The target is a KTSC domain-containing protein from Bacteria, and the sequence used may be one domain of it.

Target sequence: MKEIESYKLGKVQVTISETEKENKLLVECFDGEYKSDFMVSKYEYENYRRLMNQRITRAFSGESDGD

Starting binder, a 94-residue minibinder: GEVITREEPGHEIRRIRILRRAYDSLVKNGILDKLDVMVNVIDVDENGNPDILIVDLYVSEKGFRELMEIIRKIDPTVKVLLAPNARLMRFSKV

A model of the two together, with the target as the first chain:
Amino acid sequence: MKEIESYKLGKVQVTISETEKENKLLVECFDGEYKSDFMVSKYEYENYRRLMNQRITRAFSGESDGD
Amino acid sequence: GEVITREEPGHEIRRIRILRRAYDSLVKNGILDKLDVMVNVIDVDENGNPDILIVDLYVSEKGFRELMEIIRKIDPTVKVLLAPNARLMRFSKV
């Protein structure tokens, strides 16, 4: 896999990599204690990055919001 | 390491088929700002632009009903699809 971007969201290190699937990217996240990864479409990465980053930030904050 | 999933009570993954322009309107107006969403695309044109998106939403039943009331006003063609067998982010302690 080829890394295309790396950045921080607060304490969370985010790394974006190409995958074998043409239209999918691997997102790897690490906050110093917990790690998580997931796949996103290239279209989402290119066009809806703000919402993707908000999802990551909420997930690592431990915030539980029913509505 | 330990593997955890951070799930919210009463929430499940829901899938919709929505016009791209309608989805973009939801994004622009901040309607999705507190929701966990994932955008899936089946086809794009040569410029990388789809007309229709498949979107997965992590919402409660009440939240979904309220959201769909808004969506149907801007995209009357929106359809609820069979939910994916997908999960939220999984965490591993290092």

Structures and outcomes here are all computed, not measured: every verdict on binding is a prediction read from a modelled interface.

The first variant is I4M/E8A/V39L, made on the starting design, which is the incumbent (best so far). Binder I4, in the first strand, packs on target Y34. E8, in a loop, rests on target S64. V39, in the third strand, packs on target E44 and Y48, and its backbone hydrogen-bonds to S41 and E44. As for I4M/E8A/V39L, the binder is predicted to end up binding about as well as before, so the incumbent stays. M4 still covers Y34, and L39 still covers E44 and Y48 but without those backbone bonds, while A8 hardly reaches S64. Nearby, M38 and M89 pick up target R55 as D36 and V37 let go of it. Likely reason: the two apolar swaps stay apolar, so the greasy contacts survive.

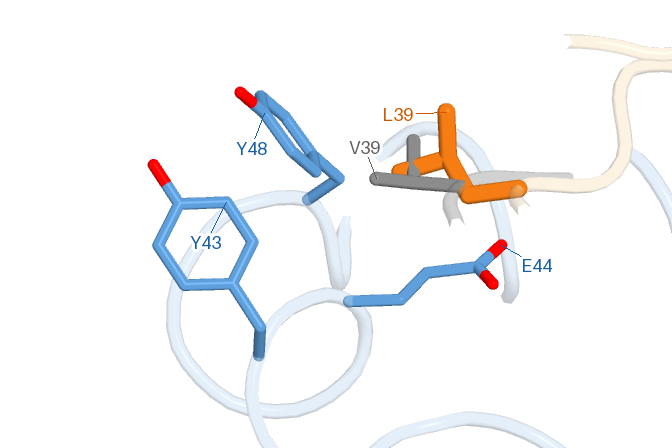
Close-up of V39L with target Y43, E44 and Y48; the old side chain is gray, the new one orange and the target's residues blue. In every panel, a dashed line is a polar contact in that particular model; the description keeps to bonds found in a majority of the models.

Next, L32K/G48A/P50Y/K93R. Binder L32 is a loop residue packed on target L51. G48 sits near target Y43 without much contact, and P50 packs on that same tyrosine. K93, in the last strand, packs on target E33 and Y34 and forms a salt bridge with E33. Shown here is the binder carrying all four, which is predicted to underperform the incumbent by a wide margin in binding the target. It is not carried forward. The model doesn't settle on a believable pose, so there are no new contacts to read. K32 is a reasonable suspect, since it brings a charge to a spot where leucine met leucine, but the substitutions can't be separated.

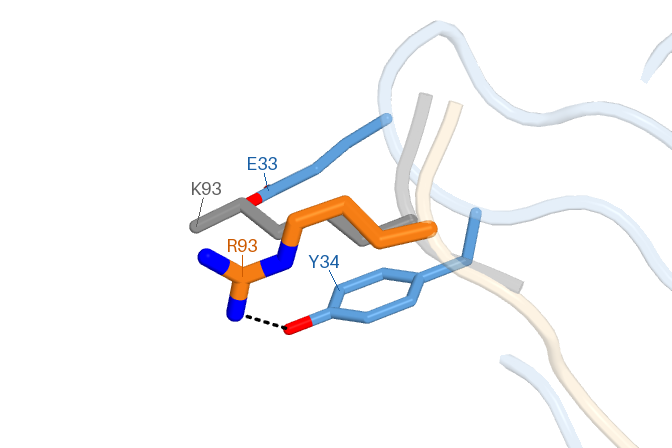
Close-up of K93R with target E33 and Y34.

Now D33E/K34R/N40D, again on the starting design. Binder D33, in a loop, has a salt bridge with target R50 and a backbone hydrogen bond to R58. Its neighbor K34 only grazes R58. N40, in the third strand, hydrogen-bonds to target K24. This variant is worth a look, because it is predicted to impair binding to the target, and the incumbent holds. E33 keeps the salt bridge with R50 and adds a hydrogen bond to target Q54, but the backbone bond to R58 is gone. D40 now forms a salt bridge with K24. V27 also loses its backbone bond to R50, and V37 its packing on L51. Since the charge pairs survive, the extra length of glutamate may be what disturbs the loop.

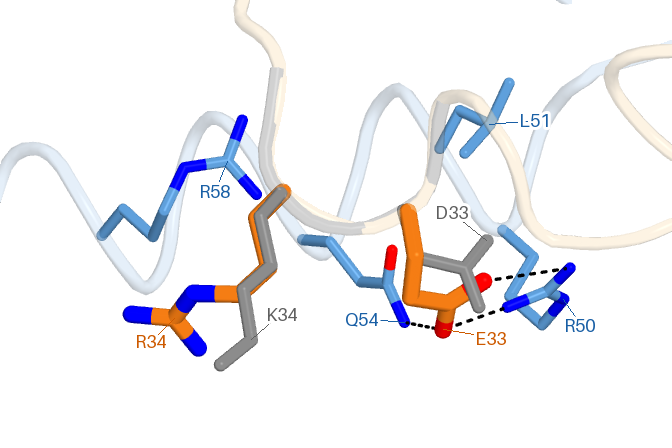
Close-up of D33E and K34R with target R50, L51, Q54 and R58.

The next variant is R20A/V39A/M89Q/F91L. Binder R20, on the first helix, comes near target Y43 and Y48 without settling on them. V39 does the work described above. M89, in a loop, packs on target F38 and A59, and F91, in the last strand, covers Y34, S36, A59 and F60. Entry for R20A/V39A/M89Q/F91L: relative to the incumbent, predicted binding deteriorates sharply. The starting design remains the one to beat. No trustworthy interface comes out of the model. A plausible reason is lost apolar surface, because V39A shrinks one greasy contact and M89Q makes another polar.

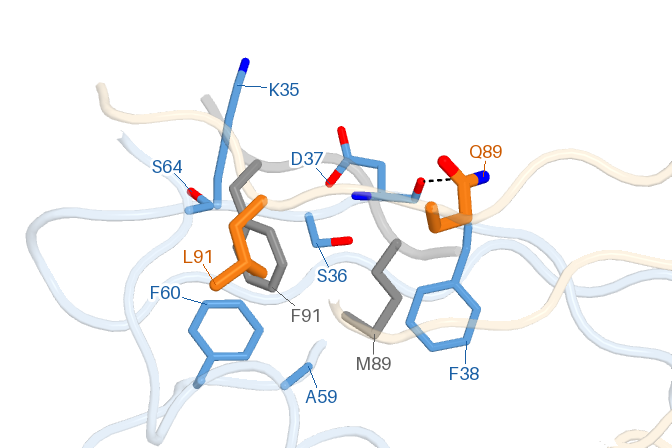
Close-up of M89Q and F91L with target K35, S36, D37, F38, A59, F60 and S64.

Then R6H/K34R/P50E. The side chain of binder R6, in a loop, hydrogen-bonds to the backbone of target A59. K34 lies close to R58, and P50 packs on Y43. As for this trio, the binder is predicted to end up binding far worse, and it is dropped. The modelled complex is too uncertain to give contacts. Histidine is shorter than arginine, so H6 may not reach the backbone that R6 held, though P50E could be just as much to blame.

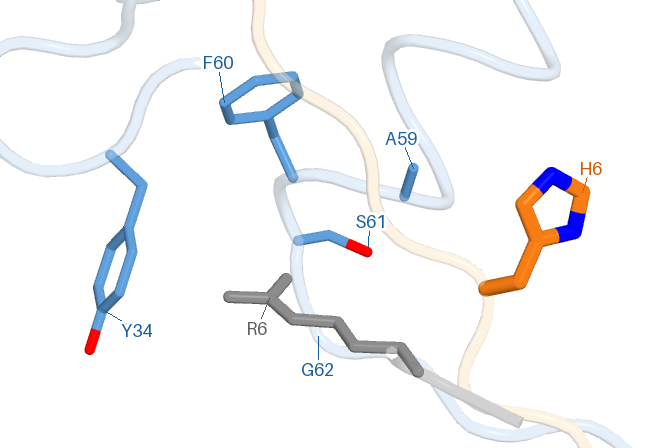
Close-up of R6H, laid onto the earlier design's pose, with target Y34, A59, F60, S61 and G62.

V41G/M89P/F91L revisits two of those positions. Binder V41, in the third strand, packs on target Y43. M89 sits on F38 and A59, and F91 on Y34, S36, A59 and F60. Shown here is the binder carrying V41G/M89P/F91L, which is predicted to outperform the incumbent in binding the target. All three substitutions are carried forward, and this becomes the new incumbent. G41 now only skims S41 and Y43, P89 keeps F38, and L91 keeps the two aromatics, Y34 and F60. I42 takes up packing on Y43 while P50 leaves it, and M38 gains R55. On paper the three positions touch less than before, so the contacts don't explain the gain.

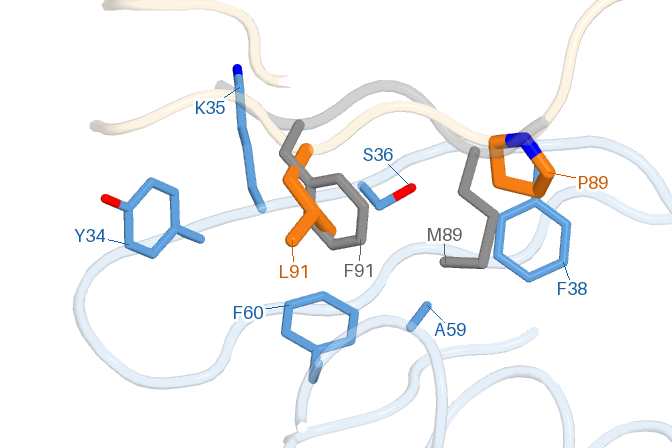
Close-up of M89P and F91L with target Y34, K35, S36, F38, A59 and F60.

On that new base comes H11Y/V27F/K34H/I42E. Binder H11, in a loop, has no steady partner. V27, on the first helix, packs on target Y48 and L51, with a backbone hydrogen bond to R50. K34 is near R58, and I42, in the third strand, packs on Y43. This foursome is worth a look, because it is predicted to impair binding to the target severely. The incumbent stays. With no reliable pose, the new contacts are unknown. I42E probably hurts, since it swaps an apolar side chain against a tyrosine for a charged one, but the bulkier F27 arrives at the same time.

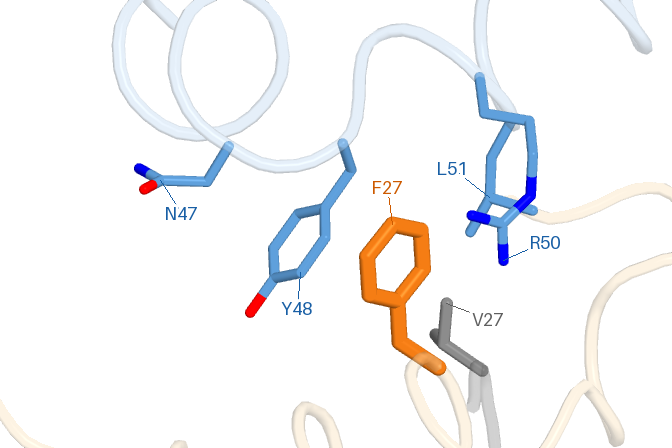
Close-up of V27F with target N47, Y48, R50 and L51.

D24V/V27Q/S60Y goes back to the first helix. Binder D24 hydrogen-bonds to target Y48, and V27 packs on Y48 and L51 and has its backbone bond to R50. S60, in a loop, has no lasting contact. Entry for D24V/V27Q/S60Y: relative to the incumbent, predicted binding deteriorates, and nothing is carried forward. The binder shifts on the target, and none of the three new residues finds a stable partner. D33 loses both its salt bridge with R50 and its backbone bond to R58, and L35 loses its own backbone bond to R58. One likely contributor is V24, whose side chain can't hydrogen-bond to Y48 as aspartate did.

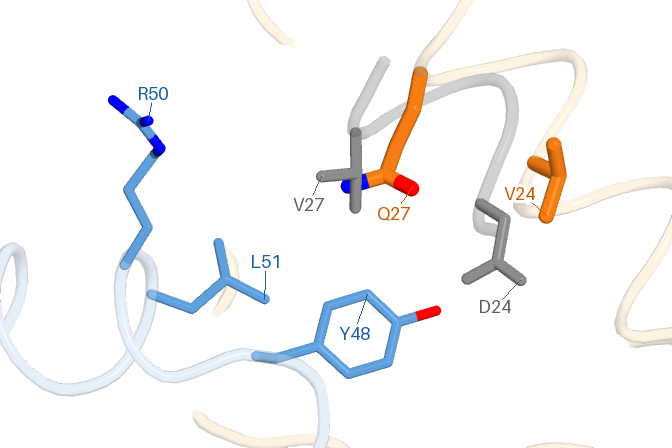
Close-up of D24V and V27Q with target Y48, R50 and L51.

Another variant at the helix is R20F/V27F/K93Y. Binder R20 hovers by target Y43 and Y48, V27 is as just described, and K93 packs on E33 and Y34 with a salt bridge to E33. As for R20F/V27F/K93Y, the binder is predicted to end up binding far worse. The incumbent is unchanged. The model offers no dependable placement. Y93 has no positive charge to pair with E33, which probably costs something. It can't be the whole rule at this position, because K93R kept the charge and also sat in a failing combination.

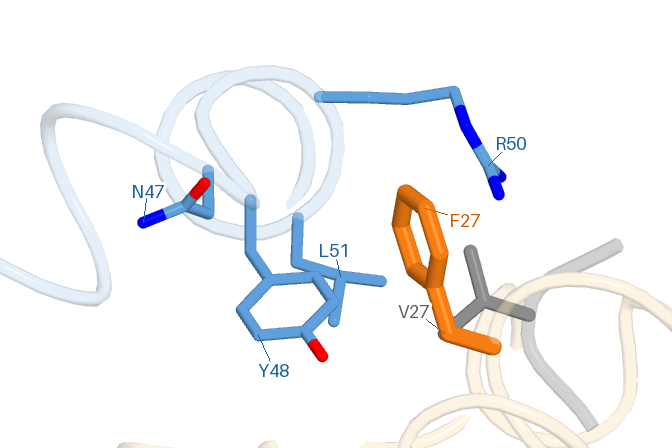
Close-up of V27F with target N47, Y48, R50 and L51.

Next up is D24E/I42T/L53F/L91G. Binder D24 hydrogen-bonds to target Y48, and I42 packs on Y43. L53, in the fourth strand, packs on both of those tyrosines, and L91 covers Y34 and F60. Shown here is the binder with all four substitutions, which is predicted to underperform the incumbent badly in binding the target. It goes no further. Again no credible pose emerges. Glycine at 91 has no side chain to lay against Y34 and F60, so that is a sensible place to look, with three other changes sharing the suspicion.

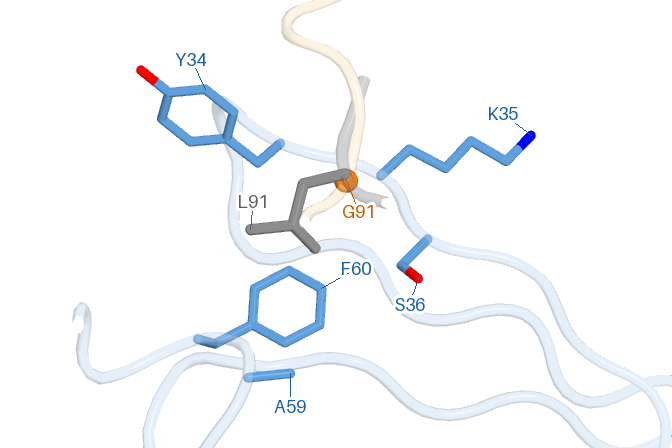
Close-up of L91G with target Y34, K35, S36, A59 and F60.

Y23Q/D33M/V39I/L91P follows. Binder Y23, on the first helix, packs on target Y48. D33 pairs with R50 and has its backbone bond to R58. V39 packs on Y43, E44 and Y48 and keeps its backbone bonds to S41 and E44, and L91 sits on Y34 and F60. Y23Q/D33M/V39I/L91P is worth a look, because it is predicted to impair binding to the target by a large margin. The incumbent keeps its place. The interface can't be modelled with confidence. D33M is an obvious liability, as methionine can't form a salt bridge with R50, but no variant isolates it.

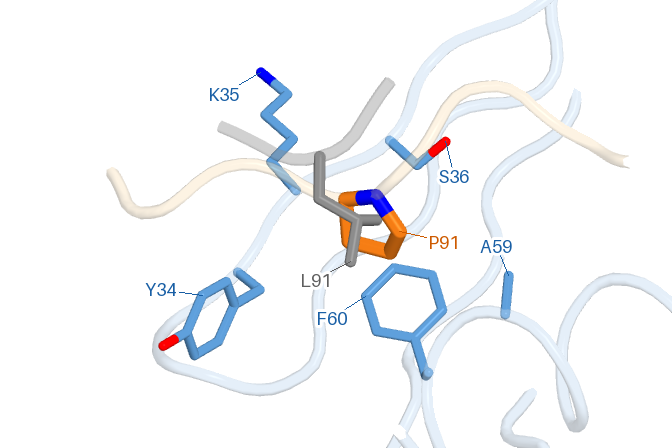
Close-up of L91P with target Y34, K35, S36, A59 and F60.

Now R6K/R20H/K34E/L53Y. In this incumbent, binder R6 packs on target A59. R20 and K34 make only loose approaches, to Y43 and Y48 and to R58 respectively, while L53 packs firmly on Y43 and Y48. Entry for R6K/R20H/K34E/L53Y: relative to the incumbent, predicted binding falls far behind, and the variant is set aside. There is no pose worth interpreting. Charge doesn't give an easy answer, since K6 stays positive and E34 would face an arginine. The larger, more polar Y53 may fit poorly where leucine sat.

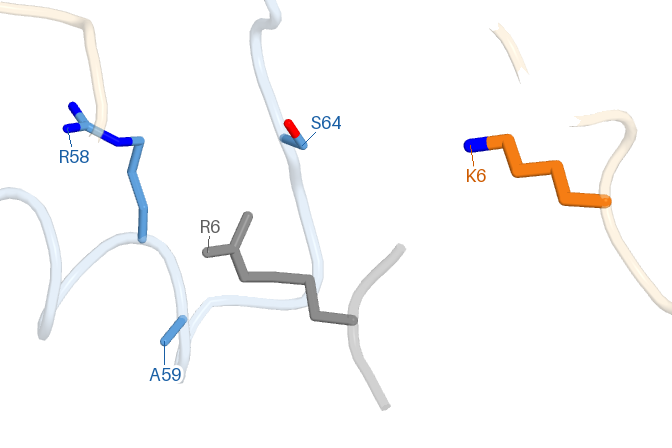
Close-up of R6K, laid onto the earlier design's pose, with target R58, A59 and S64.

The next one is K34W/D36Q/S92Q. Binder K34 is again the residue skirting target R58. D36, in the third strand, packs on R55 and forms a salt bridge with R58. S92, in the last strand, packs on K35 and bonds to it backbone to backbone. As for K34W/D36Q/S92Q, the binder is predicted to end up binding much worse, so the incumbent stands. The model can't place this binder reliably. Glutamine is neutral, so D36Q gives up the salt bridge with R58, which is the clearest chemical loss of the three.

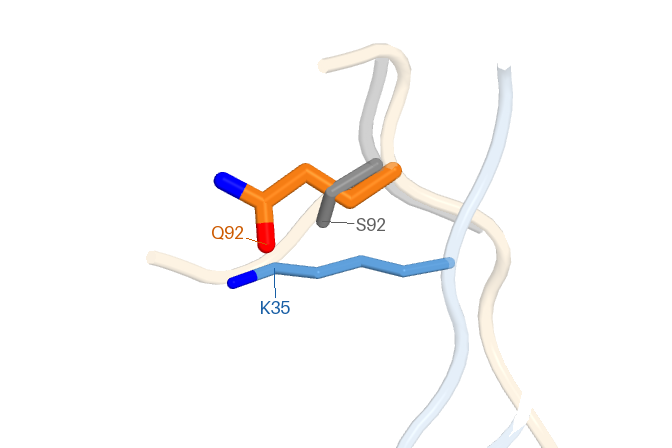
Close-up of S92Q with target K35.

E7R/P84E/R90E/L91I changes mostly charge. Binder E7 and P84 are loop residues with no steady contact. R90, also in a loop, has a backbone hydrogen bond to target S36, and L91 packs on Y34 and F60. Shown here is the binder carrying E7R/P84E/R90E/L91I, which is predicted to outperform the incumbent in binding the target. All four are carried forward, and this is the new incumbent. R7 and E84 still touch nothing steadily, and E90 keeps the backbone bond to S36. I91 stays on Y34 and trades F60 for A59. The contacts barely change, so they don't say where the gain comes from.

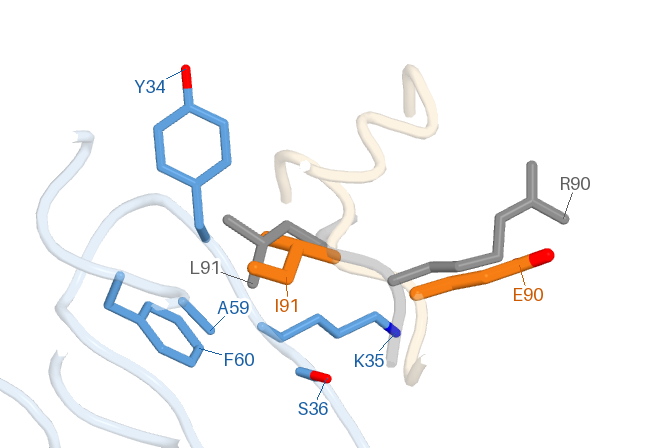
Close-up of R90E and L91I with target Y34, K35, S36, A59 and F60.

From there, E8N/Y23D/D36S/I42V. Binder E8 has no steady contact in this incumbent. Y23 packs on target Y48, D36 packs on R55 and pairs with R58, and I42 packs on Y43. E8N/Y23D/D36S/I42V is worth a look, because it is predicted to impair binding to the target heavily. It is not kept. No confident complex is modelled. As with D36Q, serine at 36 can't form a salt bridge with R58, and that probably matters, although Y23D is a drastic change in its own right.

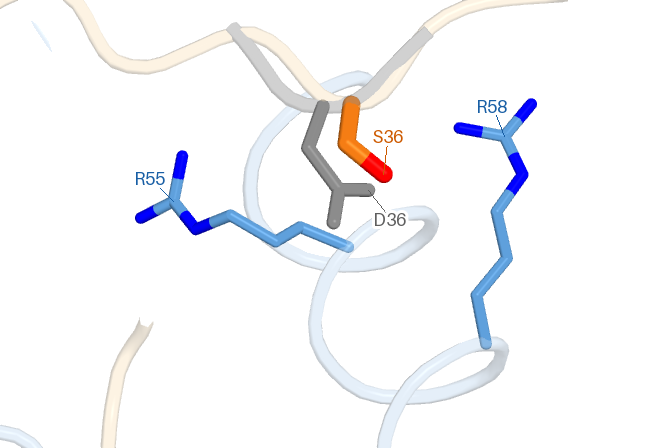
Close-up of D36S with target R55 and R58.

I4V/Y23L/R87H is next. Binder I4 packs on target Y34, Y23 packs on Y48, and R87, in a loop, touches nothing steadily. Entry for I4V/Y23L/R87H: relative to the incumbent, predicted binding improves. The three substitutions are carried forward in a new incumbent. V4 now only brushes Y34 and D65, L23 still packs on Y48, and H87 remains without a contact. Elsewhere, E8 forms a salt bridge with R58, D24 packs on Y48, and the backbone of L32 bonds to Q54, while D33 and L35 lose their backbone bonds to R58. The new opposite-charge pair between E8 and R58 may be part of the gain.

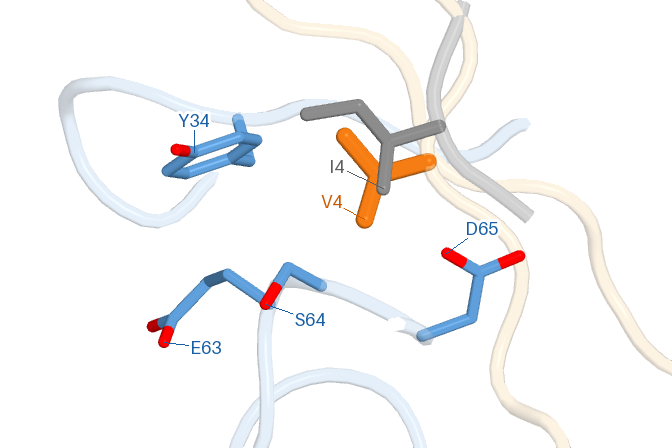
Close-up of I4V with target Y34, E63, S64 and D65.

R6Y/R7K/N40E/L53R builds on that. The side chain of binder R6 now hydrogen-bonds to the backbone of target R58 and also packs on E63. R7 is close to D65, N40 is close to S41, and L53 packs on Y43 and Y48. As for R6Y/R7K/N40E/L53R, the binder is predicted to end up binding far worse, and the incumbent is kept. Its pose can't be trusted, so its contacts go unread. L53R likely does damage by putting a long, charged side chain where an apolar one met two tyrosines.

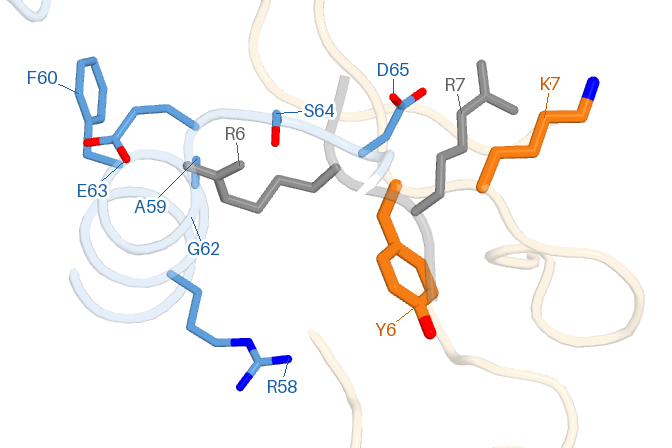
Close-up of R6Y and R7K, laid onto the earlier design's pose, with target R58, A59, F60, G62, E63, S64 and D65.

Then L23R/L32I/E90D. Binder L23 packs on target Y48. L32 packs on L51 and its backbone bonds to Q54, and the backbone of E90 bonds to S36. Shown here is the binder carrying L23R/L32I/E90D, which is predicted to underperform the incumbent by a lot in binding the target. None of it is retained. The model finds no firm arrangement. The small-looking L32I and E90D can't be cleared, but L23R is the bigger chemical change, replacing an apolar contact with a charge.

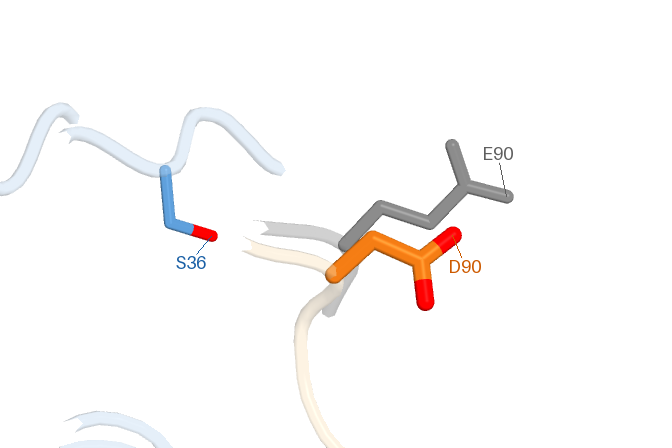
Close-up of E90D with target S36.

L32A/L53Y/I91M touches three apolar positions. Binder L32 has the contacts just given, L53 packs on target Y43 and Y48, and I91 packs on Y34, A59 and F60. This one is worth a look, because it is predicted to impair binding to the target strongly. The incumbent survives. Here the contacts can be read: A32 barely meets L51 and Q54, Y53 keeps Y48 but loses Y43, and M91 holds all three of its partners. The E8 salt bridge with R58 also disappears. Alanine is probably too small to fill the space leucine took against L51.

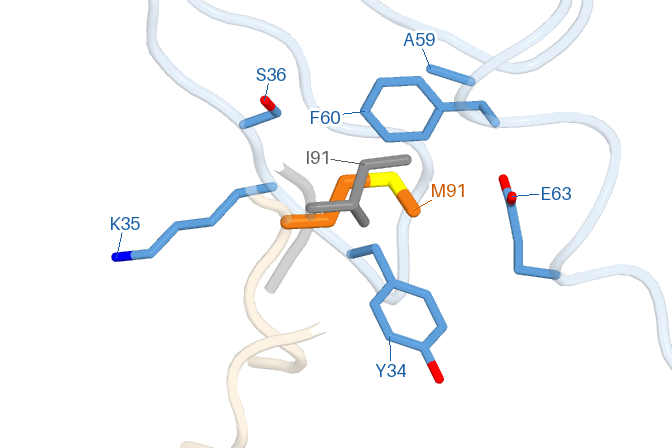
Close-up of I91M with target Y34, K35, S36, A59, F60 and E63.

So the overall best is the I4V/Y23L/R87H variant, which also carries E7R, V41G, P84E, M89P, R90E and F91I relative to the start. It is predicted to bind far better than the starting design.

Best design: GEVVTRREPGHEIRRIRILRRALDSLVKNGILDKLDVMVNGIDVDENGNPDILIVDLYVSEKGFRELMEIIRKIDPTVKVLLAENAHLPEISKV

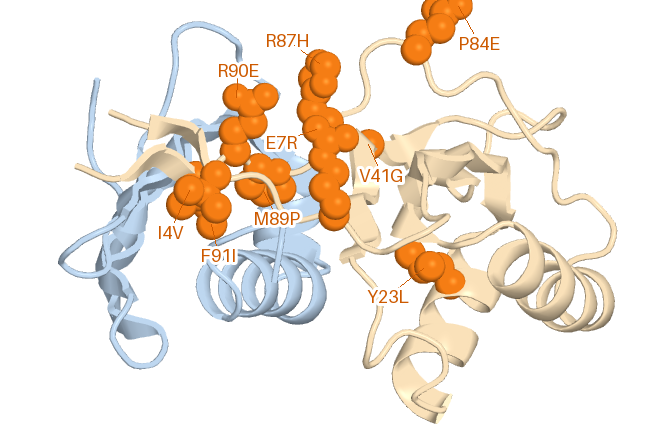
The whole final complex, with the target in pale blue, the binder in pale orange and the side chains that differ from the start as orange spheres.

What does this target want from a binder? Every variant here bundles several substitutions, so treat these as leanings in the predictions, not as proven effects of single residues.

The predictions favor apolar side chains against the target's Y43, Y48 and L51. Binder L53, L32, V27 and I42 do that job, and every replacement tried at those four positions sits in a variant that loses ground, including mild ones such as L32I and I42V. Position 23 accepts tyrosine or leucine against Y48, while glutamine, aspartate and arginine appear only in failures. At 39, leucine comes out even with valine, but alanine and isoleucine turn up in poor variants.

At the other end, position 91 faces Y34, A59 and F60. Leucine and then isoleucine arrive with gains there, although leucine also appears in one failure. Glycine and proline appear only in failures, as does methionine, even though it keeps the contacts. Proline at 89 comes with a gain and glutamine with a loss.

The target's arginines call for acids. Keep D33 for R50 and D36 for R58, and leave E8 free to reach R58. Longer isn't better, since D33E is in a weaker variant despite keeping its salt bridge. K93 pairs with E33, and neither arginine nor tyrosine replaces it successfully. R6, which uses its side chain to hold the target's backbone, has no good substitute among histidine, lysine and tyrosine.

Loop positions with little contact, such as 7, 84 and 87, look like safer places to experiment, though R7K does appear in a failure. What the predictions most consistently disfavor is putting charge or polarity into the apolar patch, shrinking its leucines, or neutralizing the acids that face R50 and R58.